# Side-chain replacements in an antibody against Vibrio ParB

The antibody covers a surface of the Vibrio chromosome partitioning protein ParB made largely of loops. Its heavy chain (HC) meets a phenylalanine beside acidic residues, while its light chain (LC) follows a proline-rich stretch and reaches a helix.

Target sequence: MAKQQYGEINDGVRSVWDIERIWTLAEALPTEEIAIDDICGPDEVTWFSLDGPLPTCRNIAKHCERIINADLSYPVILTEDFRVFDGMHRIAKCIMEGRTTIQAKRFPTNPEPDQVQEIDSK

Starting antibody Fv: VH: QVQLVQSGAEVKKPGSSVKVSCKTSGGTFSTLPTNWVRQAPGQGPEWMGRVYPKTGTTNYAQKFQGRITITADKSTSTAYMELSSLTSEDTAIYYCARHGVIKGIKRISYWGQGTLVTVSS VL: QSVLTQPPSASGTPGQRVTISCSGSSSNIGIFYVNWYQHLPGTAPKLLMSSHRIRASGVPARFSGSKSGTSASLAISGLRSEDEADYYCASWDLSLGAWVFGGGTKLTVL

Structure prediction before any mutation:
């Protein structure tokens, strides 16, 4: 099974969380309505990068298919900074449908990462 | 350098309220939470709650739920903590504390000087 | 009754090594990083160790920390008289939805 992961880079350190573990821990969190304008990520470049997938017509179409098929009955999961652990396609679906809020679970404090890596080879 | 400056000591009667201010300078106020922690004589620190200035979102410790209100004013970079229905057991030094980031992890890193609140008749 | 359990006191002589323990649970230390604070009475607490093992800026290398399971430990080698202080561990607790602290350890340098 390929593991879906979320990563953040801060101060030359990459922290990585296994999304399966995040969902398990998130069971303890309440579901709440959160304004989409308060969520970090939708106005940033997240699906594409210079070293990764480019926004080709085919790649954009693949993301559109995931947005159309997104199931809004599952809450998105947010970091302590209102960034998206999981659920960016659900957010995109809400935006396309003109919704201003989304069902979310948010960690008030992030769990310990599953991996920590130095970015600049020491 | 991030600095947190709190309002001065207060003496309060039982049943009244206190509101303590915490002004942040040197750094960005709106992107990191401000926490409130108190320490009563002979006791360890006790976390009371926090506010996220960007969203106004708060989290309160269950013990204080219903008595505490934490707010932020982004225009003055000031957080406030109001505690109502005071008793002598609320006599403590009240600290505001702000998160910092060390190696990508956010935790309580910068503390104000403390505000002594004494509750007595 | 602190959620995290620390010994109330510790002591050592200059130059020796002292450890301070912090006992928690699967809802706090088992999931979240542990931080250590040094507190001198009359001053604000000072962040000493973050992420259970990363020293805050300006903290000497003789301070170190570790975590195993639901417990954490702070070690001070080459003990000095200036290390005499109160030491607190802290972690987030998922079930309580709160930061939790130990009751503190008063370190005396003999």
């Amino acid at each position: 099974m390929a593991k879906q992961q979320y990563g953040e880079i801060n101060d030359g350190v990459r922290s990585v969380w296994d999304i399966e573990r995040i969902w398990t821990l998130a069971e303890a969190l309440p579901t709440e309505e959160i304004a989409i304008d308060d969520i970090c990520g939708p106005d940033e470049v997240t699906w594409f990068s210079l070293d990764g997938p480019l926004p080709t017509c085919r790649n954009i179409a693949k993301h559109c298919e995931r947005i159309i098929n997104a199931d809004l009955s599952y809450p998105v999961i947010l970091t302590e900074d209102f960034r998206v652990f999981d659920g960016m396609h659900r957010i995109a679906k809400c935006i396309m449908e003109g919704r201003t809020t989304i069902q979310a679970k948010r960690f008030p404090t992030n769990p310990e990462p599953d991996q920590v890596q130095e970015i600049d080879s020491k | 350098q991030v600095q947190l400056v709190q309002s001065g000591a207060e003496v309060k009667k039982p049943g009244s309220s206190v509101k303590v201010s915490c002004k942040t300078s040197g750094g960005t106020f709106s992107t990191l939470p401000t926490n409130w922690v108190r320490q009563a004589p002979g006791q360890g620190p006790e976390w009371m709650g926090r506010v996220y200035p960007k969203t106004g979102t708060t989290n309160y410790a269950q013990k204080f739920q219903g008595r505490i209100t934490i707010t932020a004013d982004k225009s003055t970079s000031t957080a406030y903590m109001e505690l109502s229905s005071l008793t002598s057991e609320d006599t403590a030094i009240y600290y505001c504390a702000r998160h910092g980031v060390i190696k990508g992890i956010k935790r309580i890193s910068y503390w104000g000087q403390g505000t002594l609140v004494t509750v007595s008749s | 009754q602190s959620v995290l359990t620390q010994p109330p006191s510790a002591s050592g002589t200059p130059g020796q090594r002292v450890t301070i323990s912090c006992s928690g649970s699967s809802s706090n230390i088992g999931i979240f990083y542990v931080n250590w604070y040094q507190h001198l009475p009359g001053t604000a607490p000072k962040l000493l160790m973050s992420s259970h093992r990363i020293r805050a800026s300006g903290v000497p290398a003789r301070f170190s920390g570790s975590k195993s399971g639901t417990s954490a430990s702070l070690a001070i080698s080459g003990l000095r008289s200036e290390d005499e202080a109160d030491y607190y561990c802290a972690s987030w607790d998922l079930s309580l939805g709160a930061w939790v602290f130990g009751g503190g350890t008063k370190l005396t340098v003999l």

All structures and outcomes here come from computational prediction, and no binding was measured. Numbering is sequential along each chain. Antibody residues carry HC or LC, and unprefixed residues belong to ParB. Each trial is compared with the parent sequence, the best design up to that point.

## LC Trp92→Phe

LC Trp92, in CDR-L3, rests against Pro108 and Thr109. What happens with a smaller ring?

The replacement is predicted to be beneficial and enters the parent sequence. LC Phe92 keeps both partners, while HC Arg50 settles against Pro108 and LC Leu94 reaches Leu29. The smaller ring may let its neighbours fit differently, an advantage that could depend on the surrounding residues.

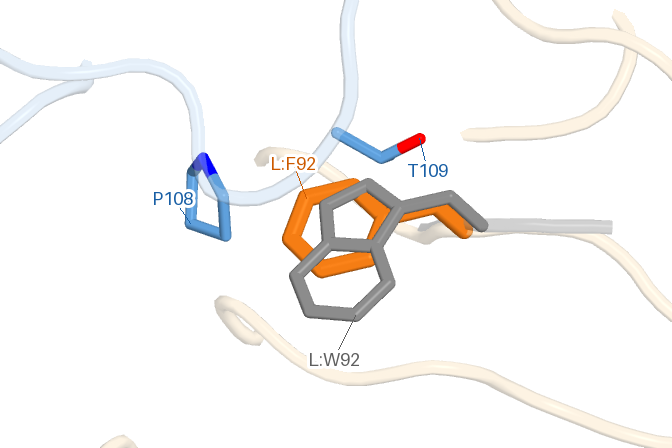
LC Trp92→Phe beside Pro108 and Thr109, with the old side chain gray, the new one orange and target residues blue. Throughout, dashed lines are the polar contacts of just the one model drawn; the discussion ignores those that don't recur across predictions.

## HC Tyr52→His and LC Tyr33→Met

HC Tyr52, in CDR-H2, hydrogen-bonds to Asp81 and leans on Phe82. LC Tyr33, in CDR-L1, lies against Glu112 and Pro113. Can other side chains do these jobs?

The pair is predicted to be deleterious. LC Met33 keeps its partners, but HC His52 makes no lasting contact. Losing the hold on Asp81 and Phe82 is a plausible cause, though neither replacement is tested alone.

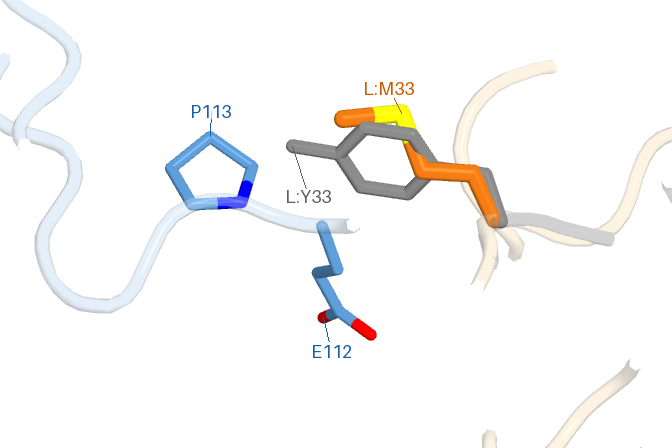
LC Tyr33→Met with Glu112 and Pro113.

## HC Tyr52→Lys, HC Lys106→Tyr and LC Ile31→Met

HC Tyr52 touches Asp81 and Phe82, and HC Lys106, in CDR-H3, forms a salt bridge with Asp81. LC Ile31 contacts Leu25 and Pro111, with a backbone hydrogen bond to Glu112. What if ring and charge trade places while the isoleucine becomes methionine?

A strongly deleterious effect is predicted, and the antibody cannot be placed reliably. Disturbing both chains' footholds at once may be too much, but the responsible replacement is unknown.

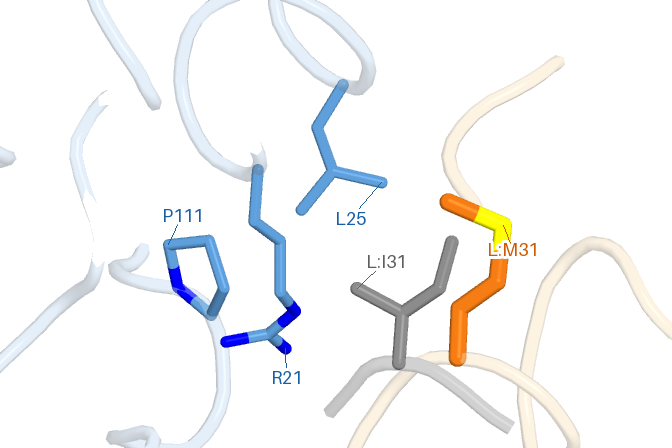
LC Ile31→Met, overlaid on the parent's pose, with Arg21, Leu25 and Pro111.

## LC Phe32→Tyr and LC Tyr33→Arg

These neighbouring rings cover the stretch from Thr109 to Pro113. Does it accept a new hydroxyl and a positive charge?

Together they are predicted to be strongly deleterious, leaving the binding position uncertain. Although arginine could in principle pair with Glu112, this stretch may prefer flat, less polar partners.

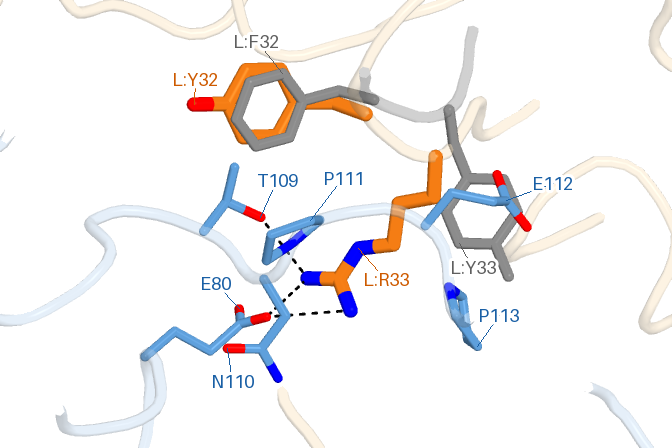
LC Phe32→Tyr and LC Tyr33→Arg with Glu80 and Thr109 through Pro113.

## HC Thr31→Asp, HC Gly104→Phe and LC Trp99→Gln

HC Thr31 has no stable partner, the backbone of HC Gly104 hydrogen-bonds to Asp11, and LC Trp99 touches Thr109. What comes of adding a charge, adding one ring and removing another?

The combination is predicted to be neutral, so the parent sequence stays. HC Phe104 meets Asn10 and Val13 in place of the Asp11 bond, while HC Asp31 and LC Gln99 sit free of the target. Gains and losses may cancel.

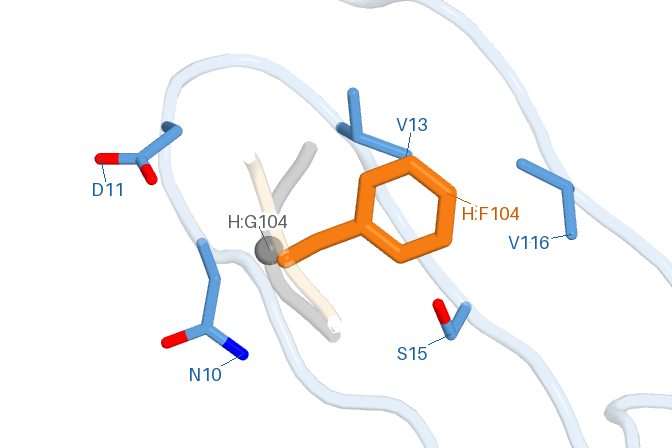
HC Gly104→Phe with Asn10, Asp11, Val13, Ser15 and Val116.

## HC Val101→Ile

HC Val101, in CDR-H3, only grazes Asp11. Does one more carbon matter?

The prediction is neutral, and the replacement is not kept. HC Ile101 also just brushes Asp11, so the added bulk probably finds little to cover.

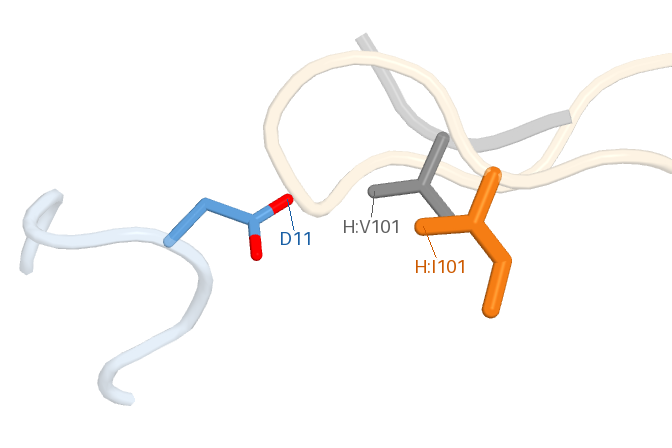
HC Val101→Ile beside Asp11.

## HC Tyr52→Phe and HC Thr55→Val

HC Tyr52 bonds to Asp81 and touches Phe82, while HC Thr55 sits against Asp38 and Phe82. How does CDR-H2 fare without these hydroxyls?

This pair is predicted to be beneficial, and both join the parent sequence. The antibody shifts, bringing HC Phe52 against Glu80, Asp81, Phe82 and Arg106, while HC Val55 keeps the threonine's partners. Glu80 gains a salt bridge from HC Arg50 and a hydrogen bond from HC His99, although LC Ile31 leaves Leu25. Nonpolar cover for Phe82 and the new polar pairings plausibly outweigh the lost Asp81 bond.

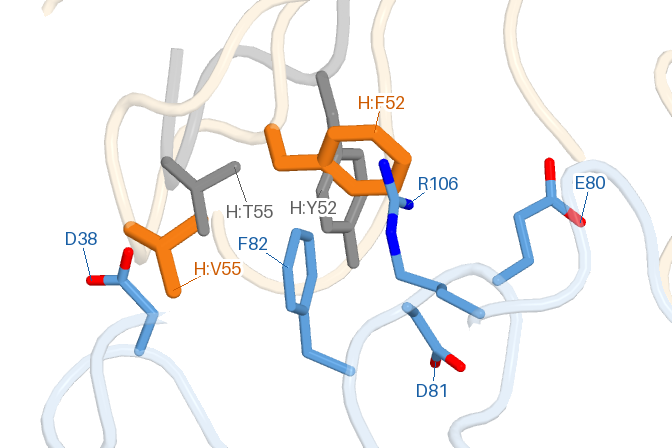
HC Tyr52→Phe and HC Thr55→Val with Asp38, Glu80, Asp81, Phe82 and Arg106.

## HC Lys106→Arg

HC Lys106 now forms salt bridges with Glu8 and Asp81. Is one positive residue as good as another?

Arginine is predicted to be strongly deleterious. It keeps the Asp81 bridge and touches Glu80, but loses Glu8. The antibody moves, and HC Arg50 and HC Phe52 part from Glu80. Lysine's compact tip probably fits among these acids better than the broad guanidinium group.

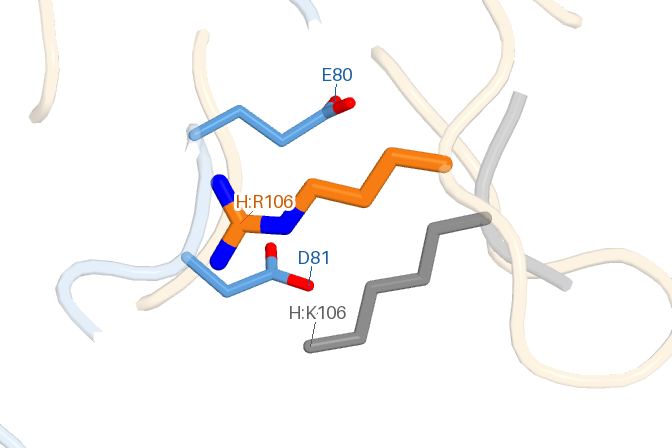
HC Lys106→Arg with Glu80 and Asp81, the parent overlaid on the new pose.

## HC Val101→Ile and HC Ile105→Val

HC Val101 now lies against Asn10 and Asp11, and HC Ile105 against Pro113. What if a carbon moves from one CDR-H3 position to the other?

The exchange is predicted to be deleterious. Both residues keep their partners, so local contacts do not explain the result, though HC Arg50 loses its Glu80 bridge.

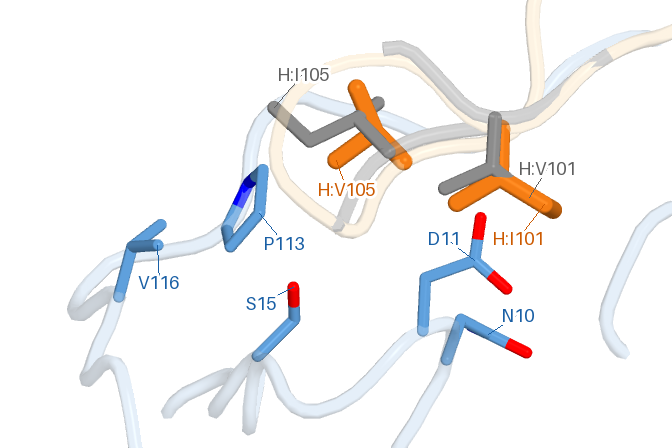
HC Val101→Ile and HC Ile105→Val with Asn10, Asp11, Ser15, Pro113 and Val116.

## HC Thr57→Ser and HC Lys106→Arg

HC Thr57 contacts Phe82, and HC Lys106 links Glu8 and Asp81. How does arginine behave alongside a trimmed CDR-H2 residue?

A deleterious outcome is predicted. HC Ser57 leaves Phe82 and only skims Arg106. As the antibody shifts, HC Arg106 again bridges to Asp81 without Glu8. Since the arginine is unfavorable alone, the serine cannot be assumed harmful.

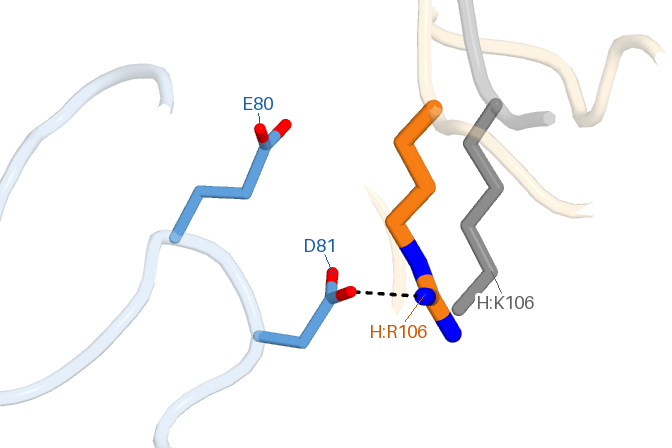
HC Lys106→Arg with Glu80 and Asp81, the parent superposed on the variant's pose.

## HC Pro33→Asn

HC Pro33, in CDR-H1, makes glancing contact with Glu80. What does a polar side chain do here?

Asparagine is predicted to be deleterious. It brushes Pro108 instead, and HC Arg50, HC Phe52 and HC His99 all lose Glu80. The rigid proline may help position its neighbours.

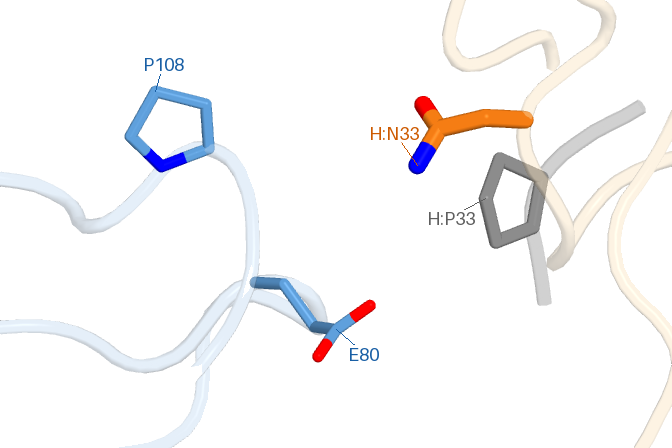
HC Pro33→Asn with Glu80 and Pro108.

## HC Lys106→Arg and LC Phe32→Asp

HC Lys106 pairs with Glu8 and Asp81, while LC Phe32 covers Pro108 and Thr109. What follows when the arginine comes with an acid in CDR-L1?

The predicted effect is strongly deleterious, and no dependable pose emerges. The arginine is already costly, and aspartate may add to that by removing a ring and placing negative charge near an acidic surface.

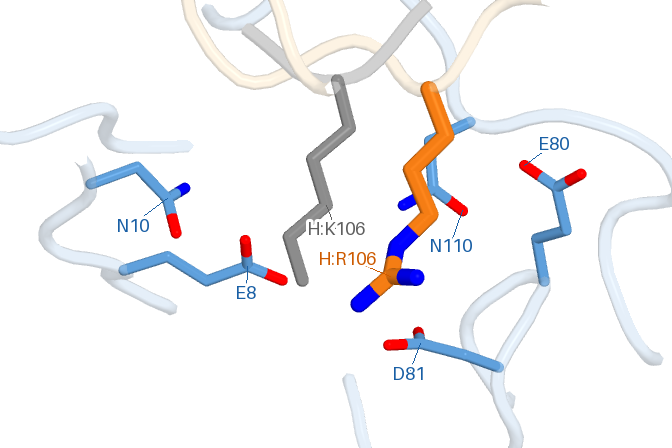
HC Lys106→Arg, overlaid on the parent's pose, with Glu8, Asn10, Glu80, Asp81 and Asn110.

## HC Lys54→Arg, HC Val101→Ile and LC Gly97→Ser

HC Lys54, in CDR-H2, touches Cys40, HC Val101 meets Asn10 and Asp11, and LC Gly97 has no regular partner. What do three slightly larger residues bring?

The set is predicted to be beneficial and is carried forward. HC Arg54 hydrogen-bonds to the backbone of Asp38, while the other positions' contacts are unchanged. That bond is the likeliest contributor, but no trial isolates it.

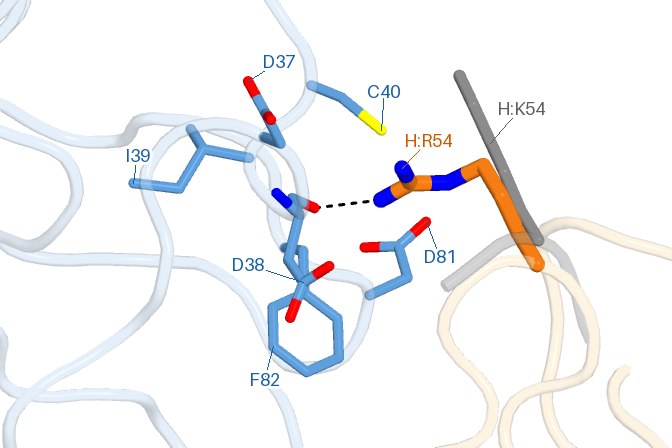
HC Lys54→Arg with Asp37, Asp38, Ile39, Cys40, Asp81 and Phe82.

## HC Arg107→Leu, LC Phe92→Trp and LC Trp99→Val

HC Arg107 lightly touches Asn110 and Glu112, LC Phe92 rests on Pro108, and LC Trp99 on Thr109. What if the original tryptophan returns while two large residues shrink?

These replacements are predicted to be beneficial, and all are kept. The antibody shifts, LC Trp92 covers Pro108 and Thr109, and HC Leu107 and LC Val99 make no sustained contact. HC Arg50 gives up Glu80, moves away from the like-charged Arg106 and hydrogen-bonds to Thr109. The smaller residues may make room for the tryptophan, which would reconcile this with the first trial.

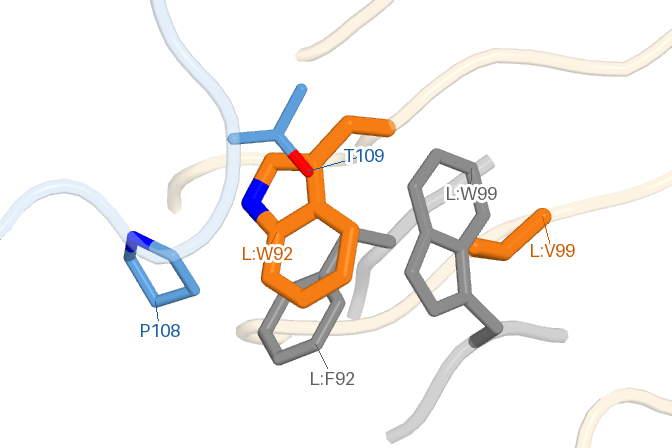
LC Phe92→Trp and LC Trp99→Val with Pro108 and Thr109.

## The resulting design

The best design carries HC Phe52, HC Arg54, HC Val55, HC Ile101, HC Leu107, LC Ser97 and LC Val99. It is predicted to be far better than the start, with a confidently modelled interface.

Final sequence: VH: QVQLVQSGAEVKKPGSSVKVSCKTSGGTFSTLPTNWVRQAPGQGPEWMGRVFPRVGTTNYAQKFQGRITITADKSTSTAYMELSSLTSEDTAIYYCARHGIIKGIKLISYWGQGTLVTVSS VL: QSVLTQPPSASGTPGQRVTISCSGSSSNIGIFYVNWYQHLPGTAPKLLMSSHRIRASGVPARFSGSKSGTSASLAISGLRSEDEADYYCASWDLSLSAVVFGGGTKLTVL

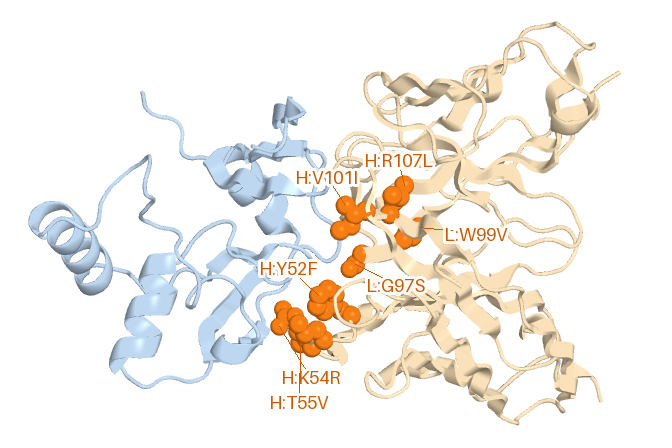
The final complex, with ParB pale blue, the antibody pale orange and side chains that differ from the start as orange spheres.

## What this ParB surface wants

Around Phe82, the predictions favor nonpolar cover from HC Phe52 and HC Val55, with HC Thr57 alongside and HC Arg54 reaching the Asp38 backbone. The clearest preference is for HC Lys106 between Glu8 and Asp81.

From Pro108 to Pro113, they favor rings at LC positions 32, 33 and 92, with the best ring at 92 apparently depending on its neighbours. HC Arg50 supplies hydrogen bonds and LC Lys67 pairs with Glu112, while nonpolar LC Ile31 and LC Leu94 cover Leu25. The Glu80 salt bridge is dispensable, since the best design lacks it.

The predictions argue against arginine at HC position 106 and asparagine in place of HC Pro33. Less certainly, because these changes come only in combinations, they also disfavor histidine or lysine at HC position 52 and charged replacements for the CDR-L1 rings.